Scientist: The target is a bacterial BrnT family toxin: MKLDGFEWDDGNWPKCAKHSVSKAEIEFVLMHTPMVMPDRSPVTQEARFNAVGVTEQGRHLFVVFTLRPRGEGMRLRPISARYMHEKEIKRYEQ

The starting design is an antibody Fv: VH: QVQLVQSGAEVKKPGASVKVSCKAFGYTFTVGIAHWVRQAPGQGLEWVGWINFAIGLANYAQKFQGRVTMTRDTSISTAYMELSRLRSDDTAVYYCARSRPGTQTFVIWGQGTMVTVSS VL: DIQMTQSPSSVSASVGDRVTIACRASESIKKRLNWYQQRPGKAPQLLIYAASNLQSGVPSRFSGSGSGTDFTLTINSLQPEDFATYYCQQSLKTPTTFGGGTKLEIK

In silico complex, binder last:
Amino acid sequence: MKLDGFEWDDGNWPKCAKHSVSKAEIEFVLMHTPMVMPDRSPVTQEARFNAVGVTEQGRHLFVVFTLRPRGEGMRLRPISARYMHEKEIKRYEQ
Amino acid sequence: QVQLVQSGAEVKKPGASVKVSCKAFGYTFTVGIAHWVRQAPGQGLEWVGWINFAIGLANYAQKFQGRVTMTRDTSISTAYMELSRLRSDDTAVYYCARSRPGTQTFVIWGQGTMVTVSS
Amino acid sequence: DIQMTQSPSSVSASVGDRVTIACRASESIKKRLNWYQQRPGKAPQLLIYAASNLQSGVPSRFSGSGSGTDFTLTINSLQPEDFATYYCQQSLKTPTTFGGGTKLEIK
């Protein structure tokens, strides 16, 4: 399964970003070796995944996203994104 | 405690394919990323790509696009890398590695698998 | 892609010596640089991450410094087990890339 880009529309942007997280930061994190795990509590029919990664500027992001098939590839659809606090970062880096 | 154990050495002819396995012990791969890095004899290290275990999503270095396929089998905690249309310059030791979460910092390495491509 | 250049390509030194290895990135990588040690016939092993942090279990005679484009690995008071090849790696952008290596040989 090949990553083929991102899906953005009025349903997820700008609403998915918190505290001035940019679209570019979300895309960078998802393209650059994010730690990915399934969401523990699926509340919809559509599966959700959590990603933890580091922006180009060195800040840690927590991103929730879904998968959208497009042709032979897969697009990522971000649902929410936020910067992580120091306690949370240490938990993932321990 | 955590170990990555790779399949044995392979000798292939140009044009063939090779599939290398990497099994995790002392840890169940249910999330995380397996990376593949190669090293030609007497040369440096070259990143090939990664696969995410949770969703099977892979990302490849541009140089290998169209020739490499990474897969995994979560039931046996094993990652695979298949390289097709082999050339003599694909001769290398192929390593699997596990990174620190959210980074490309390789903390745990497999022992390496020598792949020799010769006519 | 970000190119990583190491110097020197090889160095001869004696037990007890201090050795310095340089690594240069083609563009700023902030502090996103790792150092690995590779003994002959073995896989690489992580020494230093994020430019200056020692990996667990690595002796304190190893240290790293630098930011931006210029980075240094220093080994104080060389021991017999330190004769190996050393690689730097930028971990900022995909594809992650490595320096060409520095082979440290006994004099």
């Amino acid at each position: 399964m090949k990553l083929d880009g991102f899906e953005w529309d009025d349903g997820n942007w700008p609403k998915c970003a918190k505290h001035s997280v940019s679209k570019a930061e979300i895309e960078f994190v998802l393209m650059h070796t994010p730690m990915v795990m399934p969401d523990r509590s699926p509340v919809t029919q559509e599966a959700r995944f959590n990603a933890v990664g580091v922006t180009e500027q060195g800040r840690h992001l927590f991103v929730v996203f879904t998968l959208r098939p497009r042709g032979e590839g897969m697009r990522l659809r971000p649902i929410s994104a936020r910067y992580m606090h120091e306690k949370e970062i240490k938990r993932y880096e321990q | 405690q955590v170990q990555l154990v790779q399949s044995g050495a392979e000798v292939k002819k140009p044009g063939a394919s090779v599939k290398v396995s990497c099994k995790a012990f002392g840890y169940t791969f249910t999330v995380g990323i397996a990376h593949w890095v190669r090293q030609a004899p007497g040369q440096g290290l070259e990143w090939v790509g990664w696969i995410n275990f949770a969703i099977g999503l892979a990302n490849y270095a541009q140089k290998f696009q169209g020739r490499v396929t990474m897969t995994r089998d979560t039931s046996i905690s094993t990652a695979y890398m298949e390289l097709s249309r082999l050339r003599s310059d694909d001769t290398a030791v192929y390593y699997c590695a596990r990174s620190r979460p959210g980074t490309q910092t390789f903390v745990i390495w497999g022992q390496g698998t020598m792949v020799t491509v010769s006519s | 892609d970000i190119q990583m250049t190491q110097s020197p390509s090889s160095v001869s030194a004696s037990v007890g010596d201090r050795v310095t290895i340089a690594c240069r990135a083609s563009e700023s990588i902030k502090k996103r640089l790792n150092w690995y040690q590779q003994r002959p016939g073995k896989a690489p092993q992580l020494l230093i991450y994020a430019a200056s942090n020692l990996q667990s279990g690595v002796p304190s005679r190893f240290s790293g410094s630098g930011s931006g484009t210029d980075f240094t690995l220093t080994i104080n008071s060389l021991q017999p087990e330190d004769f190996a090849t050393y690689y730097c790696q930028q971990s900022l952008k995909t594809p992650t890339t490595f320096g060409g290596g520095t082979k440290l040989e006994i004099k």

How does it sit?

Colleague: Its heavy chain gathers around target T33, using I33, H35, W50 and Q104. Heavy CDR2 covers target V36, F49, M1 and L3, with a backbone hydrogen bond to M1, and heavy P101 rests on target M35. The light chain meets target F28, H32, T55 and E56. Numbering is sequential along each chain, not by an antibody scheme. Every structure and every effect on binding here is a computed judgment from a structure prediction model, not a measurement.

Scientist: Call the best design so far the template. What about heavy G56Y + light R32V? The glycine grazes target M1, and the arginine hydrogen-bonds to the backbone of target T55.

Colleague: Predicted binding is much weaker, and the model cannot place the antibody reliably. Valine cannot make arginine's hydrogen bond, and tyrosine may crowd a turn suited to glycine. Either could be responsible.

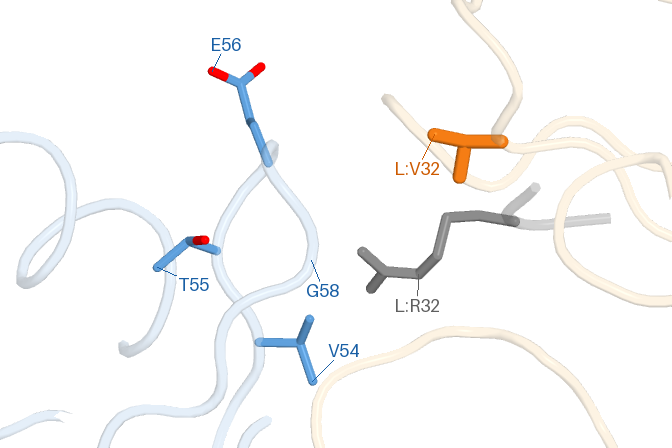
Light R32V near target T55 and E56, with the old side chain gray, the new one orange and target residues blue. Throughout, dashed lines are the polar contacts of just the one model drawn; some don't hold up in repeat predictions, and the text doesn't count them.

Scientist: And heavy G32R + heavy I33M? The glycine has no consistent partner, while the isoleucine lies against target T33.

Colleague: That performs about the same in silico, so the template stays. Methionine keeps the T33 contact, and arginine only brushes target M35, Y92 and Q94. One hydrophobic side chain seems to stand in for another.

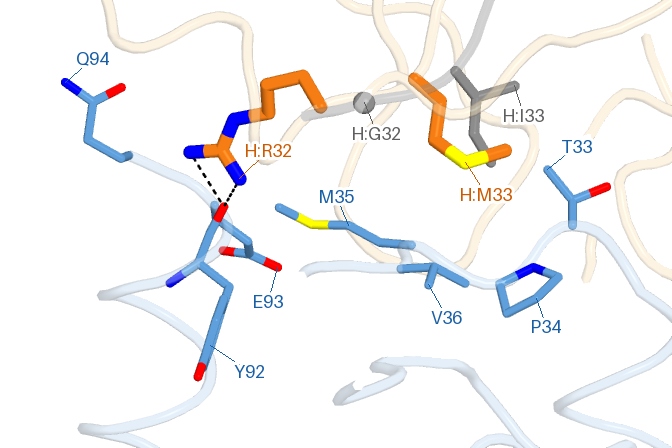
Heavy G32R + heavy I33M beside target T33, M35, Y92 and Q94.

Scientist: Take heavy G56L + light T94E, where the glycine skims target M1 and the threonine sits against target H32.

Colleague: By the model, it is less likely to bind. No dependable pose emerges, so explanations are tentative: bulk at heavy 56 may again be unwelcome, or a charged glutamate may fit poorly against H32.

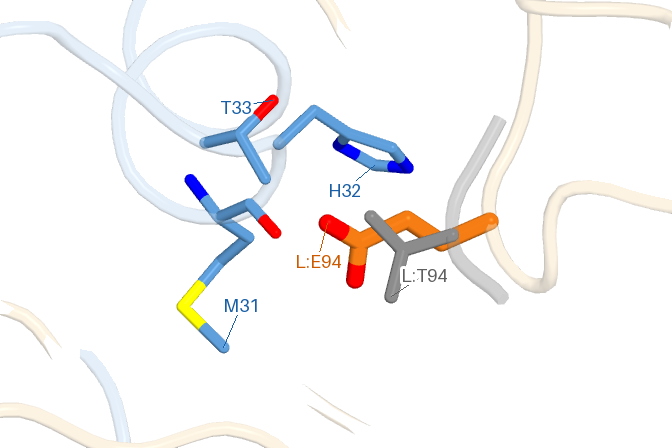
Light T94E with target M31, H32 and T33.

Scientist: Light R32 bonds to the target's T55 backbone, and light L92 leans on target E56. What does light R32Y + light L92N do?

Colleague: It underperforms badly in silico and has no well-defined placement. Removing a positive charge near acidic E56 could hurt, as could losing leucine's packing, but the pair doesn't separate those effects.

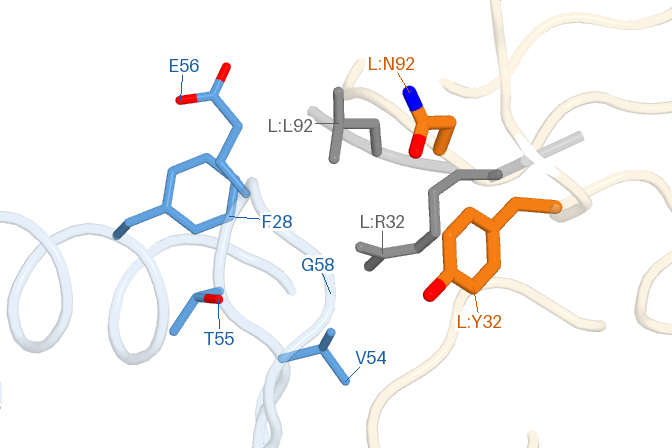
Light R32Y + light L92N around target F28, T55 and E56.

Scientist: How about heavy I55L + light L92A? The isoleucine contacts target V36 and F49, and the leucine target E56.

Colleague: Predicted binding is weaker, with the pose too uncertain to read. Alanine offers less packing surface, and leucine's different branching may suit the hydrophobic patch less well than isoleucine's.

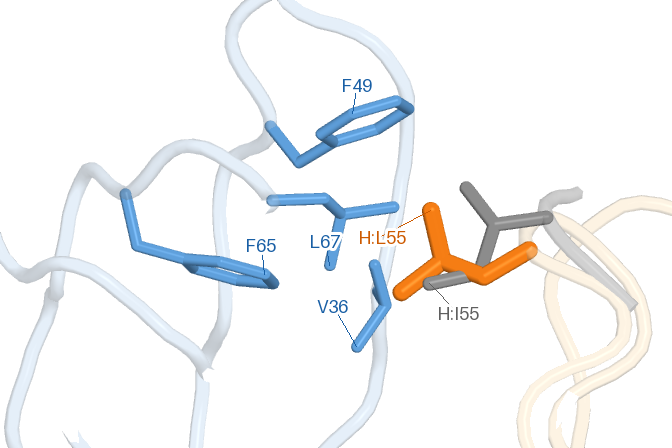
Heavy I55L facing target V36, F49, F65 and L67.

Scientist: Consider heavy Q104R + light T94V. The glutamine touches target T33, and the threonine target H32.

Colleague: This design is far more likely to bind, by the model, and becomes the template. Arginine lies across H32 and T33, hydrogen-bonding to the H32 backbone and to T33, while valine retains the H32 contact. Arginine's reach and multiple hydrogen-bond donors plausibly secure this loop, though valine may share the credit.

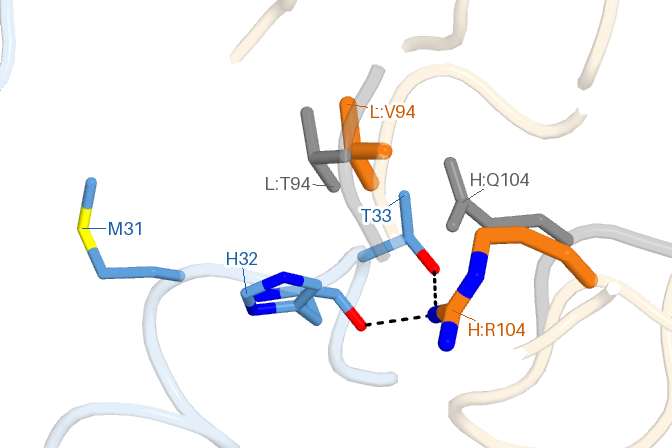
Heavy Q104R + light T94V at target H32 and T33.

Scientist: On that template, what of heavy W50Q + heavy P101T? Tryptophan presses on target T33, and proline on target M35.

Colleague: Predicted binding is far weaker, and the model finds no convincing arrangement. Both mutations replace a ring with a polar side chain, probably sacrificing packing surface and perhaps the rigidity proline gives heavy CDR3.

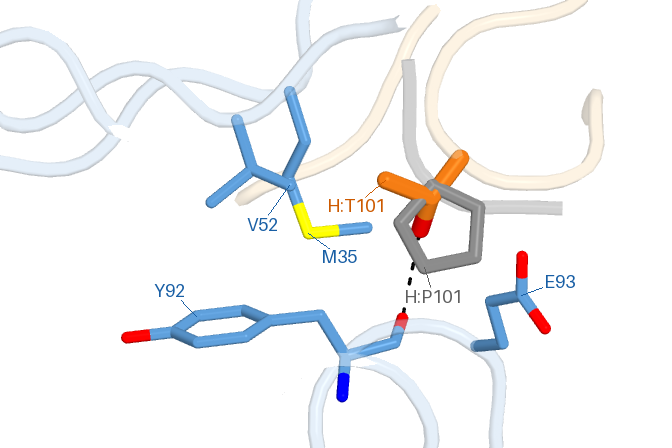
Heavy P101T near target M35, V52 and Y92.

Scientist: And heavy I33N + heavy H35Y? Isoleucine rests on target T33, which the histidine now only grazes.

Colleague: Predicted binding is essentially unchanged, and neither mutation is kept. Asparagine bonds to the backbone of target T33 and P34, and tyrosine both touches and bonds to T33. The light chain also picks up target V54 and Q57. The new hydrogen bonds may only repay the cost of taking polar groups out of water.

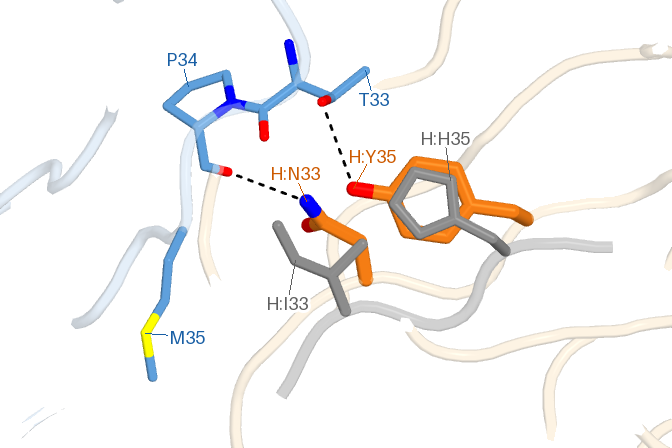
Heavy I33N + heavy H35Y alongside target T33, P34 and M35.

Scientist: Heavy P101 sits on target M35, and light K93 has slight contact with target H32 and E56. What happens with heavy P101K + light K93T?

Colleague: It underperforms in silico. The new lysine reaches target M35 and Y92 and bonds to the Q94 backbone, heavy G102 bonds to Y92, and the threonine meets target F28. Those gains don't explain the decline; proline's hold on loop shape may matter more.

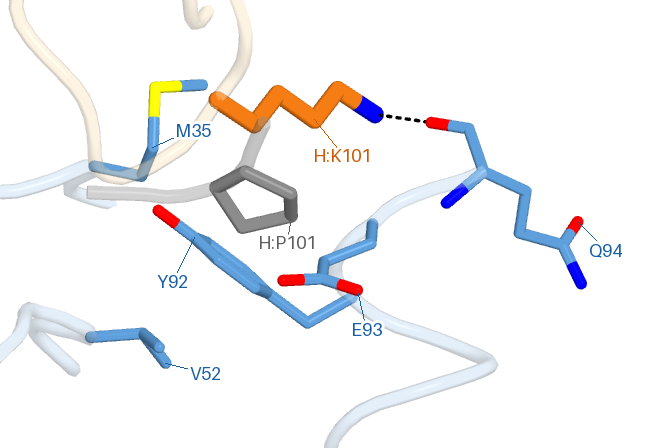
Heavy P101K among target M35, Y92 and Q94.

Scientist: What about heavy I33T + light V94T, changing the residues against target T33 and H32, respectively?

Colleague: The model makes it less likely to bind. The restored light threonine hydrogen-bonds to H32, but the heavy threonine loses target T33 and only skims P34. Lost hydrophobic packing is a plausible cause, with either position contributing.

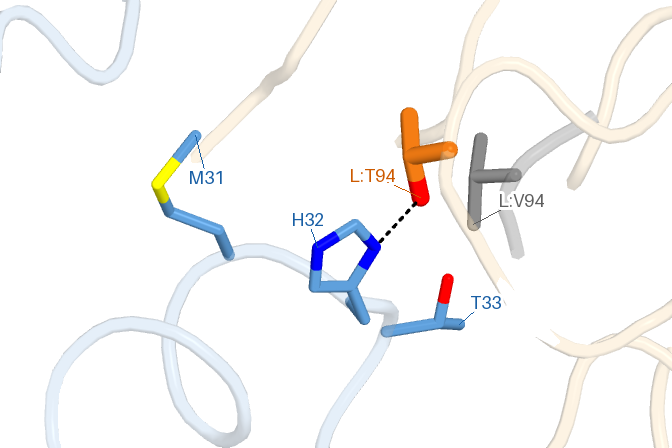
Light V94T next to target M31, H32 and T33.

Scientist: Heavy R104 bonds to target H32 and T33, while light N53 makes no lasting contact. How does heavy R104K + light N53T fare?

Colleague: Predicted binding is weaker. Lysine still touches T33 but loses the hydrogen bonds, and the light threonine stays out of contact. That suggests positive charge alone cannot replace arginine's bonding geometry, although an indirect light-chain effect remains possible.

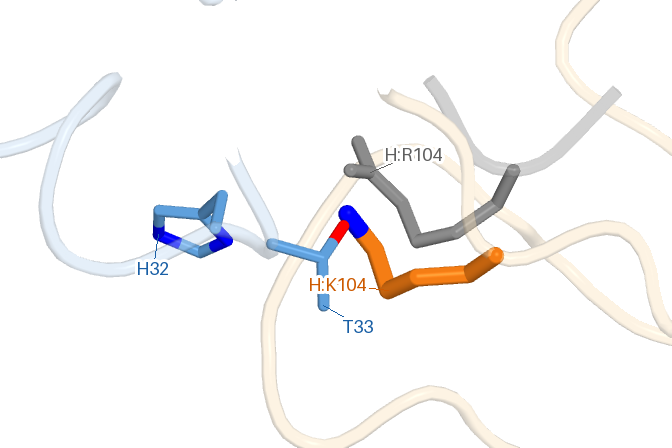
Heavy R104K with target H32 and T33.

Scientist: And heavy I33T + heavy N52R? Isoleucine contacts target T33; asparagine bonds to the target's P34 backbone and touches V36.

Colleague: It underperforms by a wide margin in silico. Threonine shifts to P34, while arginine merely brushes target L30, T33, P34 and V36, without the backbone bond. Arginine may be too long for a site where asparagine fits closely, and the threonine may add to the loss.

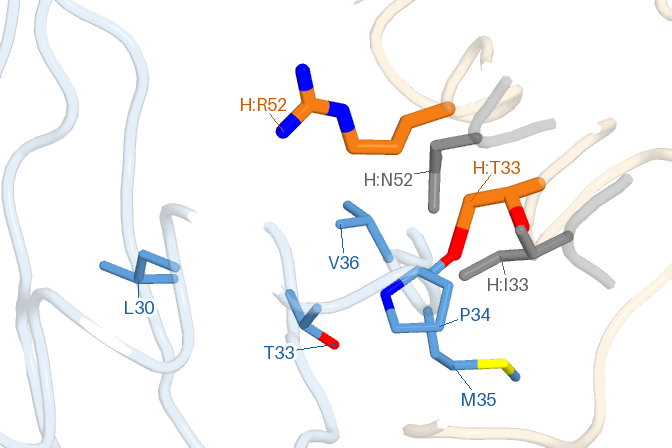
Heavy I33T + heavy N52R around target T33, P34 and V36.

Scientist: Take heavy V31N + heavy G102I. Valine skims target M35 and M37, and glycine lies loosely by target H32, T33, M35, V52 and V54.

Colleague: Predicted binding is stronger, and both mutations enter the template. Isoleucine settles on target G53 and V54, and its backbone hydrogen-bonds with T33, while asparagine remains peripheral. Elsewhere, heavy Q65 bonds to target K2 and light K93 meets target F28, though heavy N52 loses target V36 and light E27 nears the like-charged target E56. Filling the space beside glycine probably helps, but its effect isn't isolated.

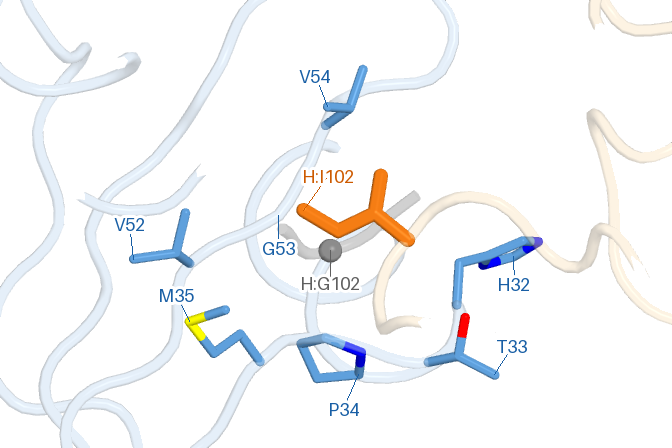
Heavy G102I beside target T33, G53 and V54.

Scientist: From there, what does heavy I33T + heavy A54S do? The old residues rest on target T33 and V36, respectively.

Colleague: Binding becomes less likely, by the model. Both contacts survive, and serine and heavy N31 bond to the V36 backbone. However, heavy I102 loses its bonds to target T33, and light K30 its bond to target E56. The antibody may be gaining at one edge at the center's expense.

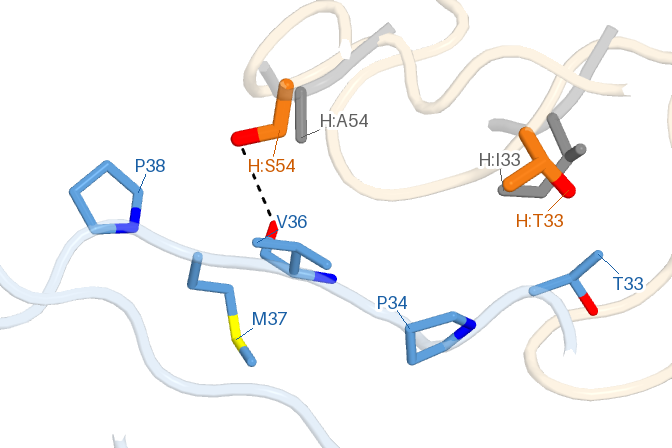
Heavy I33T + heavy A54S near target T33, P34 and V36.

Scientist: How about heavy R100S + heavy R104H? The first arginine grazes target E93 and Q94; the second bonds to target H32 and T33.

Colleague: Predicted binding is much weaker. Serine has no steady partner, histidine keeps only a bond to T33, and heavy I102 loses its T33 bonds and its contact with target G53. Nearby heavy residues gain some packing, apparently too little. Histidine is probably too short to span the loop as arginine does, though the serine could also contribute.

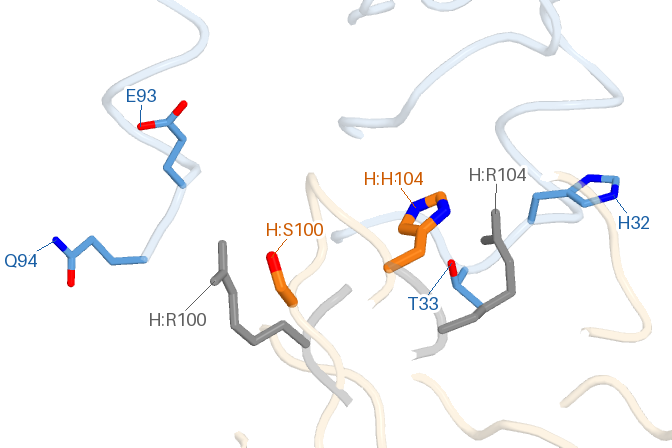
Heavy R100S + heavy R104H with target H32, T33, E93 and Q94.

Scientist: And heavy I55L + heavy N59W? Isoleucine covers target V36, F49 and F65, and asparagine just reaches target L3 and M31.

Colleague: By the model, it is far less likely to bind. Leucine keeps the same partners and tryptophan lies against L3 and M31, but heavy L57 loses target L76 and heavy I102 loses a bond to target T33. The bulky ring or the altered branching may displace neighboring contacts.

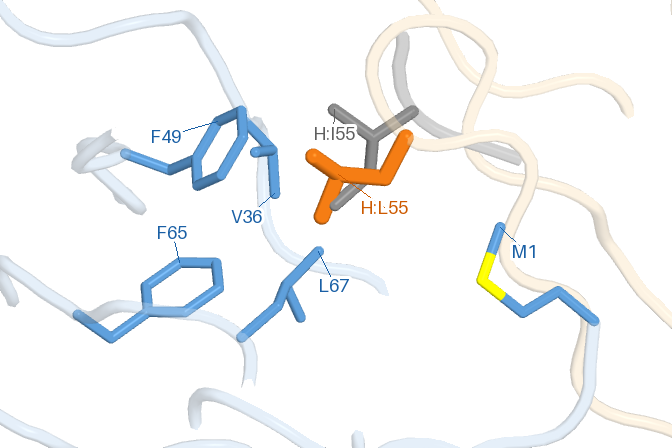
Heavy I55L against target V36, F49 and F65.

Scientist: Which design comes out best overall?

Colleague: The one carrying heavy V31N + heavy G102I + heavy Q104R + light T94V. It far outperforms the start in silico, with a confidently predicted interface.

Its sequence is: VH: QVQLVQSGAEVKKPGASVKVSCKAFGYTFTNGIAHWVRQAPGQGLEWVGWINFAIGLANYAQKFQGRVTMTRDTSISTAYMELSRLRSDDTAVYYCARSRPITRTFVIWGQGTMVTVSS VL: DIQMTQSPSSVSASVGDRVTIACRASESIKKRLNWYQQRPGKAPQLLIYAASNLQSGVPSRFSGSGSGTDFTLTINSLQPEDFATYYCQQSLKVPTTFGGGTKLEIK

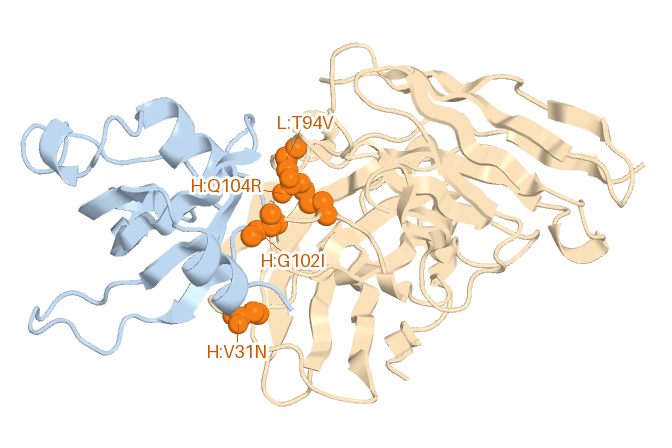
The whole final complex, with the target pale blue, the binder pale orange and side chains that differ from the start as orange spheres.

Scientist: So what does this target want from a binder?

Colleague: The predictions favor a firm hold on target H32 and T33: arginine at heavy 104 for hydrogen bonds, valine at light 94 and tryptophan at heavy 50 for packing, and isoleucine at heavy 102, bonding through its backbone while covering target G53 and V54. Around that center, they favor heavy I55 on the hydrophobic patch of target V36, F49 and F65, heavy P101 on target M35, the heavy CDR2 backbone paired with the target's N-terminus, and light K93 in a salt bridge with target E56.

Because mutations come in pairs, individual warnings are provisional. The predictions lean against bulk at heavy 52, 56 and 59, threonine at heavy 33, leucine at heavy 55, and replacing heavy P101, heavy R104, light R32 or light L92. They also disfavor extra contacts at the edge that cost the hydrogen bonds to target H32 and T33.